Researcher: This site on a phage gp6-like head-tail connector protein from Bacillales mixes oily side chains with charged ones, so a binder must cover a greasy surface without stranding charges away from water. Ours is a 77-residue minibinder.

Target: MPLNMDLLKKYLRIDGSEDDDILALLVESAKKDLMDSGVPEPVGGFVDQRYDLLIMLHVGMYYENRDSTVNVEKFNTMYQNLLLKLKSR

Starting binder: SLSRFSADLLRKLAREIIKEGTMMANVILEFARERKEAGLSTEREDRNYIALAAKVIEAATDTANDVLKIAERKAAQ

Computed backbone of the complex, before any changes:
């Protein structure tokens, strides 16, 4: 089951559909970055919760206000730690 | 990388990671509950959302613990 866009919007506190195209582009950019990092999208309709979480964290980094170092690093630190674990198995 | 941060900043980061993970997991579970109650989800989808929320908590906990280990090493210097 692919990541549900309505869940992503709920997490990001986005109301309405005005930004749906932009969000879709951000999700595809996250998938491309993960592919470039050696983590391809699961095939055959398999669900990998680690992959879905990596997408959410990547998109979340785009939408967070960058008003402090800690705000930027909370997403990035979780993303990099999870990415490392996926690549090392 | 994180070794450049003070021990106090690292402890704050660990707390913010847990806070973010907890909030994300709660949003996922509330979303899944709403879809199930509305008849919009399958049992497989329900299980997948529960597993996603569990993965979020695991990832946040593991990451926060790693950050706290770095903070402890810096405090000992």
């Amino acid at each position: 089951m692919p990541l549900n866009m309505d869940l992503l919007k709920k997490y990001l506190r986005i109301d309405g559909s005005e930004d749906d195209d932009i969000l879709a582009l951000l999700v595809e950019s996250a998938k491309k970055d993960l592919m470039d990092s050696g983590v391809p999208e699961p095939v055959g309709g398999f669900v990998d919760q680690r992959y879905d979480l990596l997408i959410m964290l990547h998109v979340g980094m785009y939408y967070e206000n960058r008003d402090s170092t800690v705000n930027v690093e909370k997403f990035n630190t979780m993303y990099q730690n999870l990415l490392l674990k996926l690549k090392s198995r | 990388s994180l070794s450049r941060f003070s021990a106090d900043l690292l402890r704050k980061l660990a707390r913010e990671i847990i806070k973010e993970g907890t909030m994300m997991a709660n949003v996922i579970l509330e979303f899944a509950r709403e879809r199930k109650e509305a008849g919009l989800s399958t049992e497989r989808e329900d299980r997948n959302y529960i597993a996603l929320a569990a993965k979020v908590i695991e990832a946040a906990t593991d990451t926060a613990n790693d950050v706290l280990k770095i903070a402890e090493r810096k405090a000992a210097q």

Modeller: It meets the target mainly through two helices. Every structure and outcome here comes from computation, not from an experiment. Each round is compared with the baseline, the best design so far.

Researcher: What is the expected outcome of Met23Tyr, relative to the start?

Modeller: Binding is likely much improved, and this becomes the baseline. Met23, on the binder's first helix, simply rests against target Tyr11. Tyrosine keeps that contact, reaches target Arg13, and hydrogen-bonds to both Arg13 and the Tyr11 backbone. A ring tipped with a hydroxyl seems to suit this partly polar spot.

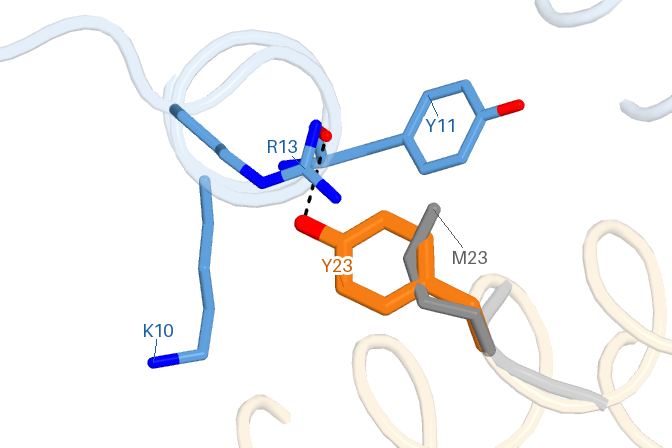
Met23Tyr, with the old side chain in gray, the new one in orange, and target Lys10, Tyr11 and Arg13 in blue. Here and below, any dashes link polar atoms that lie close in one sampled model; the text counts only contacts that most of the models share.

Researcher: Is Glu20Asp a help, a hindrance or neither?

Modeller: A predicted hindrance, so Glu20 stays. On the first helix, either acid hydrogen-bonds to target Tyr11 and forms a salt bridge with target Lys74. Aspartate, one methylene shorter, loses touch with target Phe75 and Met78, which suggests that reach matters as well as charge.

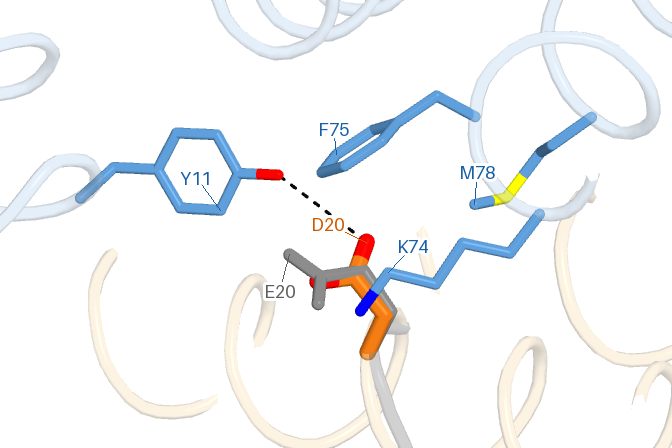
Glu20Asp beside target Tyr11, Lys74, Phe75 and Met78.

Researcher: What happens with Leu2His+Glu34Tyr?

Modeller: Predicted binding gets far weaker, and the pair is dropped. Leu2, in a binder loop, only grazes target Glu73 and Thr77, while Glu34 on the first helix pairs with target Lys10. Removing that salt bridge could be costly, but the variant cannot be placed reliably, and neither mutation can be singled out.

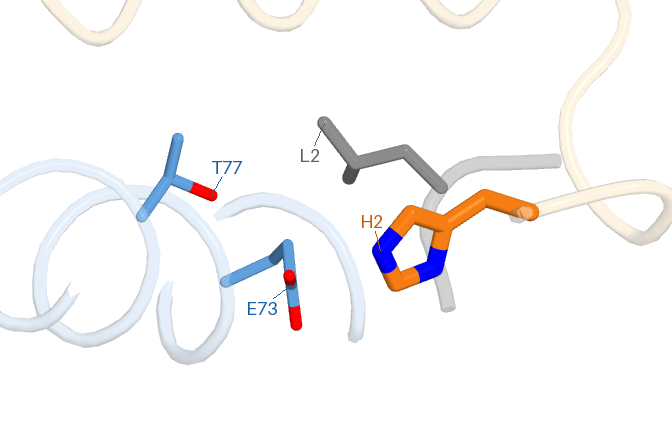
Leu2His near target Glu73 and Thr77.

Researcher: Is Phe31Val likely to gain or lose affinity?

Modeller: Likely to lose a great deal, so Phe31 stays. Its ring spreads from the first helix across target Asn4, Asp6, Leu7 and Lys10. Valine reaches only Leu7 and Lys10, and binder Tyr49 also loses contact with Leu7. The small side chain probably leaves this patch poorly covered.

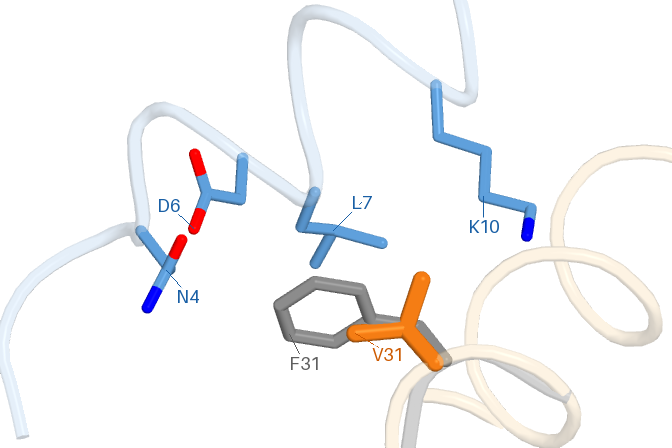
Phe31Val with target Asn4, Asp6, Leu7 and Lys10.

Researcher: Does Tyr23Arg+Phe31Val reduce binding?

Modeller: Yes, sharply in the prediction, and neither is kept. Arginine retains the hydrogen bond to the target's Tyr11 backbone, but loses the one to Arg13 and brings a like charge close to it. Valine again covers less surface. Since Phe31Val is damaging alone, the arginine's share is unclear.

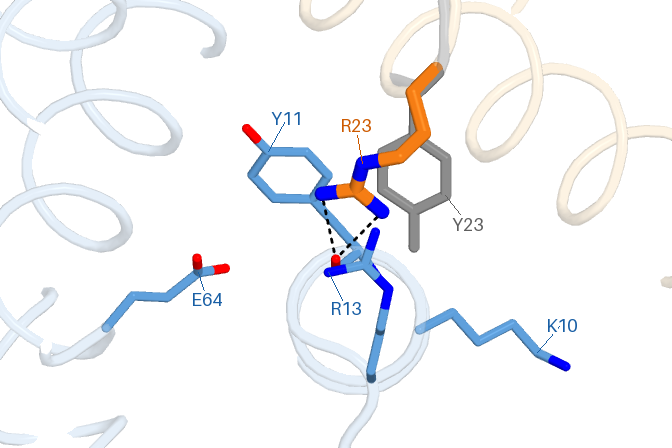
Tyr23Arg among target Lys10, Tyr11, Arg13 and Glu64.

Researcher: What verdict would you give Glu20Trp+Tyr23Trp?

Modeller: Unfavorable; computed binding falls steeply, and the baseline stands. Binder Glu20 and Tyr23 both hydrogen-bond to target Tyr11, and Glu20 offsets the charge of target Lys74. Two bulky indoles might disrupt that network, but no dependable arrangement of the complex emerges to show how.

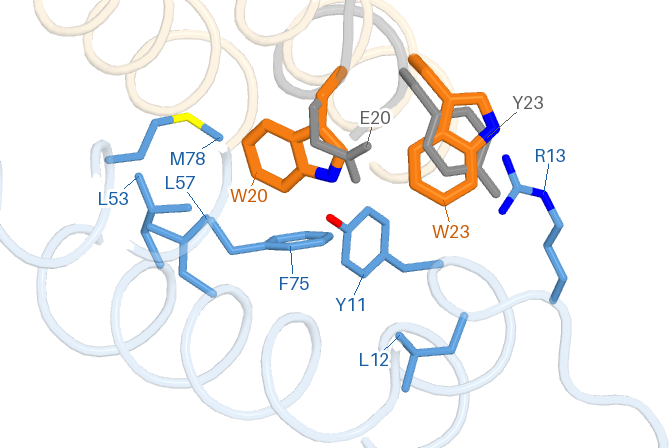
Glu20Trp+Tyr23Trp laid onto the earlier design's pose, with target residues including Tyr11, Arg13, Phe75 and Met78.

Researcher: How should Tyr49Ser compare with the baseline?

Modeller: Binding is likely impaired, so Tyr49 remains. From the binder's second helix, it lies against target Met1 and Leu7. Serine makes no lasting contact with the target, presumably because it is too short to span the gap.

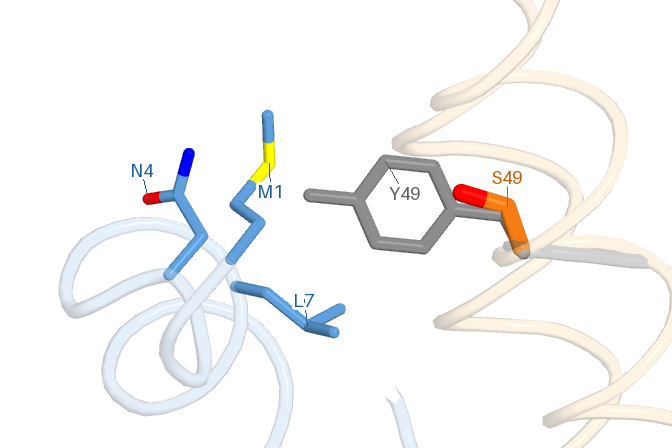
Tyr49Ser near target Met1, Asn4 and Leu7.

Researcher: Does Met24Leu help, hinder or do neither?

Modeller: It is expected to hinder, and is set aside. Met24 extends from the first helix to target Tyr11, Leu53 and Met56, whereas leucine touches only Tyr11. Both are hydrophobic, so the difference probably lies in shape: a flexible, unbranched chain can go where a forked one cannot.

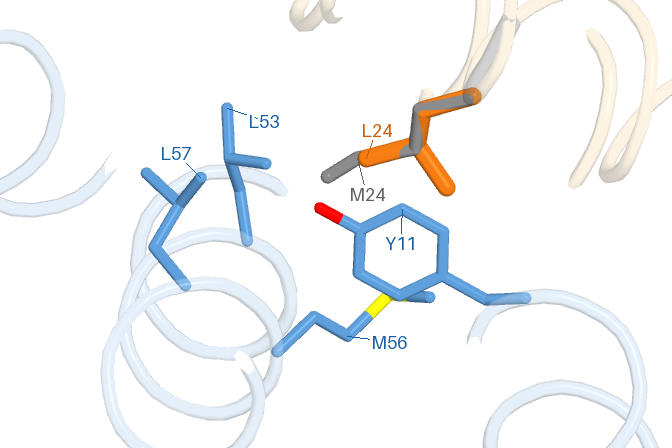
Met24Leu with target Tyr11, Leu53, Met56 and Leu57.

Researcher: What happens if we go with Glu16Tyr+Phe31Trp?

Modeller: Modelled binding gets much weaker, so the baseline is unchanged. Glu16, on the first helix, leans on target Val70, and Phe31 covers the patch around target Leu7. Both replacements add bulk, but the binder's placement becomes uncertain, so contacts cannot say which is responsible.

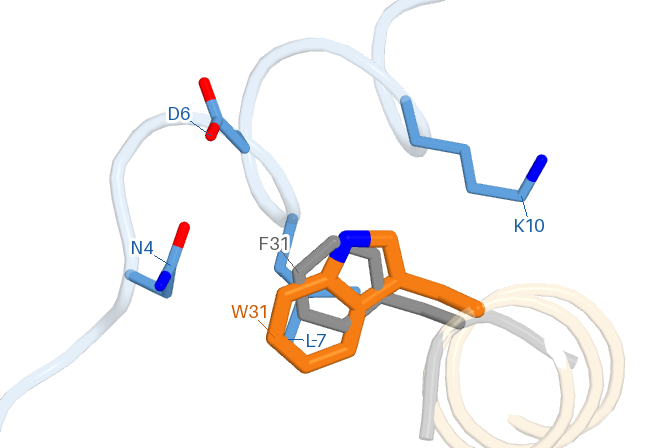
Phe31Trp beside target Asn4, Asp6, Leu7 and Lys10.

Researcher: Would Val56Trp gain or lose affinity?

Modeller: It is likely to lose a lot, and Val56 stays. This second-helix valine sits against target Leu53. Tryptophan also reaches target Leu57 and Met78, but binder Met24, Asn48 and Ala51 part from target Leu53, Val47 and Gln49, respectively. Despite new contacts farther along the helix, the large ring seems to wedge its neighbors away.

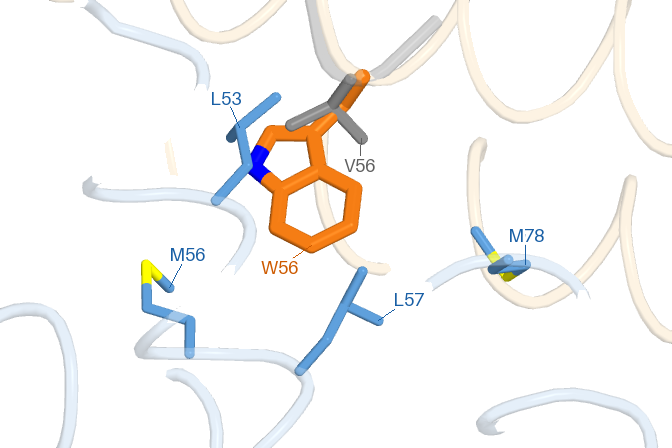
Val56Trp among target Leu53, Met56, Leu57 and Met78.

Researcher: Does Ala59Glu reduce binding?

Modeller: No, it increases predicted binding and joins the baseline. Ala59, on the second helix, scarcely reaches target Leu53. Glutamate lies along target Leu53, Leu82 and Lys85 and forms a salt bridge with that lysine. Its methylenes plausibly fill spare room while its tip finds an opposite charge.

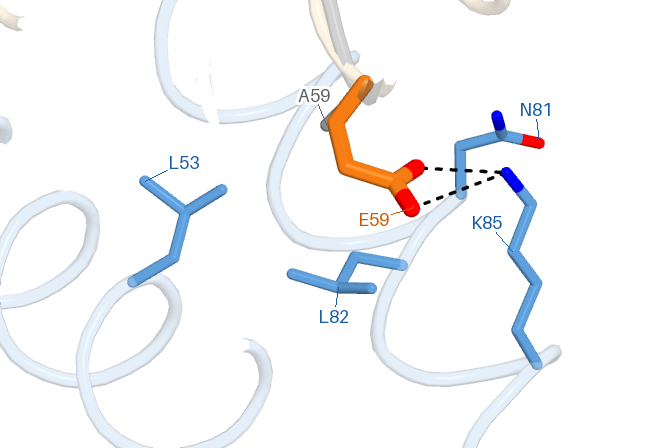
Ala59Glu with target Leu53, Asn81, Leu82 and Lys85.

Researcher: Your verdict on Leu13Gln+Asn48Asp?

Modeller: Neutral; computed binding is about flat, and the pair is not adopted. On the first helix, glutamine trades leucine's contacts with target Glu73 and Lys74 for a hydrogen bond to target Thr77, and nearby binder residues lose touch with target Val70. On the second, Asp48 meets target Val47 as asparagine does. Gains and losses may cancel.

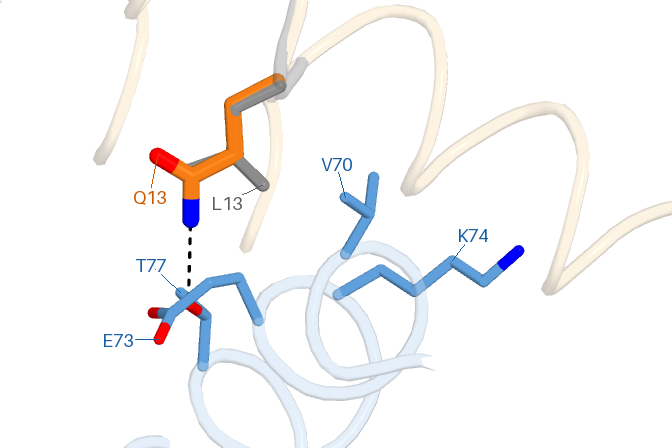
Leu13Gln near target Val70, Glu73, Lys74 and Thr77.

Researcher: What outcome do you expect for Lys55Val?

Modeller: Binding is likely impaired relative to the baseline, which stands. Either side chain reaches from the second helix to target Gln49 and Arg50, and valine removes a positive charge near that arginine. That looks helpful, so the contacts do not explain the result.

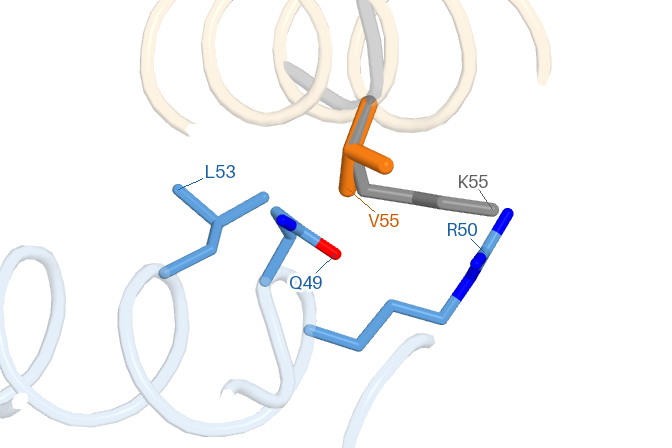
Lys55Val beside target Gln49, Arg50 and Leu53.

Researcher: Is Glu16Gln+Val56Arg a help, a hindrance or neither?

Modeller: A major hindrance by prediction, so both are discarded. Glutamine removes a charge beside target Val70, while arginine puts a long, charged chain where valine meets target Leu53. Burying that charge could be expensive, but there is no trustworthy pose, and the two mutations are not separated.

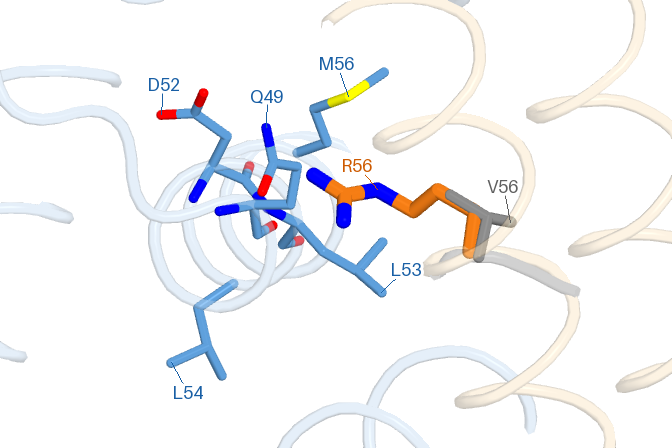
Val56Arg laid onto the earlier design's pose, with target Gln49, Asp52, Leu53, Leu54 and Met56.

Researcher: What happens to binding with Lys12Glu+Lys55Val?

Modeller: It is predicted to improve, and both enter the baseline. Lys12, on the first helix, only brushes target Val70, whereas glutamate settles against it. Val55 again touches target Gln49 and Arg50. Because Lys55Val alone does worse on the same baseline, the gain points to Lys12Glu, at least alongside valine. The reason is less clear, as Glu12 shows no salt bridge to the target.

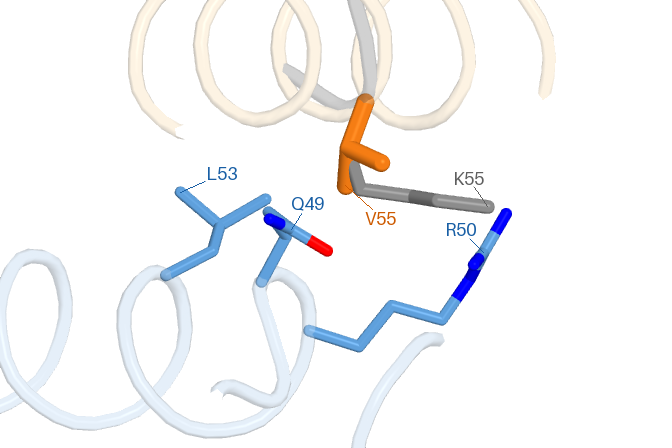
Lys55Val with target Gln49, Arg50 and Leu53.

Researcher: Is Phe31Trp alone likely to gain or lose affinity?

Modeller: Likely neither; predicted affinity holds, and Phe31 stays. Tryptophan still covers target Asn4, Leu7 and Lys10, though contact with Asp6 goes, as does binder Glu30's salt bridge to Lys10. Another aromatic ring seems acceptable. That casts suspicion on Glu16Tyr, or the combination, in the earlier pair, although the baseline has since changed.

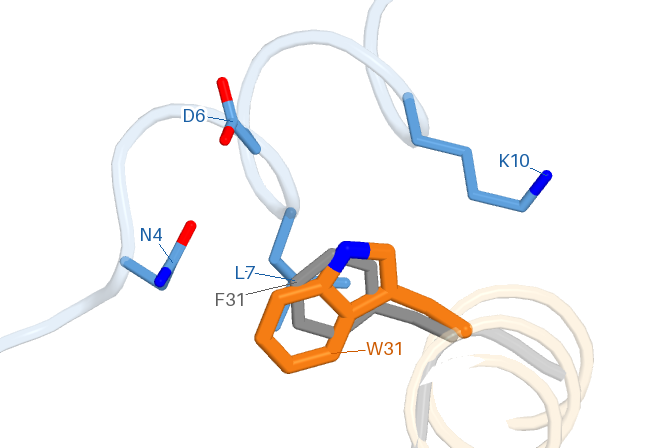
Phe31Trp among target Asn4, Asp6, Leu7 and Lys10.

Researcher: Which design is best overall?

Modeller: The one carrying Lys12Glu+Met23Tyr+Lys55Val+Ala59Glu. It is predicted to bind far better than the start, with a confidently modelled interface.

Final binder: SLSRFSADLLRELAREIIKEGTYMANVILEFARERKEAGLSTEREDRNYIALAAVVIEEATDTANDVLKIAERKAAQ

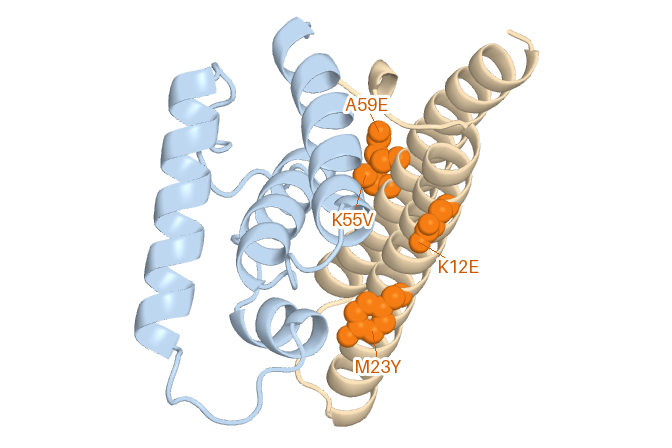
The final complex, with the target in pale blue, the binder in pale orange, and the side chains that differ from the start as orange spheres.

Researcher: So what does this target want from a binder?

Modeller: The predictions favor a close fit around target Tyr11, supplied by the binder's first helix: a long acid at 20 that also reaches target Lys74, a hydrogen-bonding tyrosine at 23, and a flexible methionine at 24. They favor aromatic rings at binder positions 31 and 49 over target Leu7, and a compact hydrophobic residue at 56 against target Leu53. Glutamate suits position 59, where in the final design it pairs with target Arg50 and Lys85. Glutamate at 12 is favored together with valine at 55, but that valine alone is not.

They disfavor shortening the side chains at 20, 31 or 49, swapping in leucine at 24, and forcing bulk into 56. Positive charge at 23 or 56 and loss of the acid at 34 also deserve caution, though that evidence comes only from paired mutations.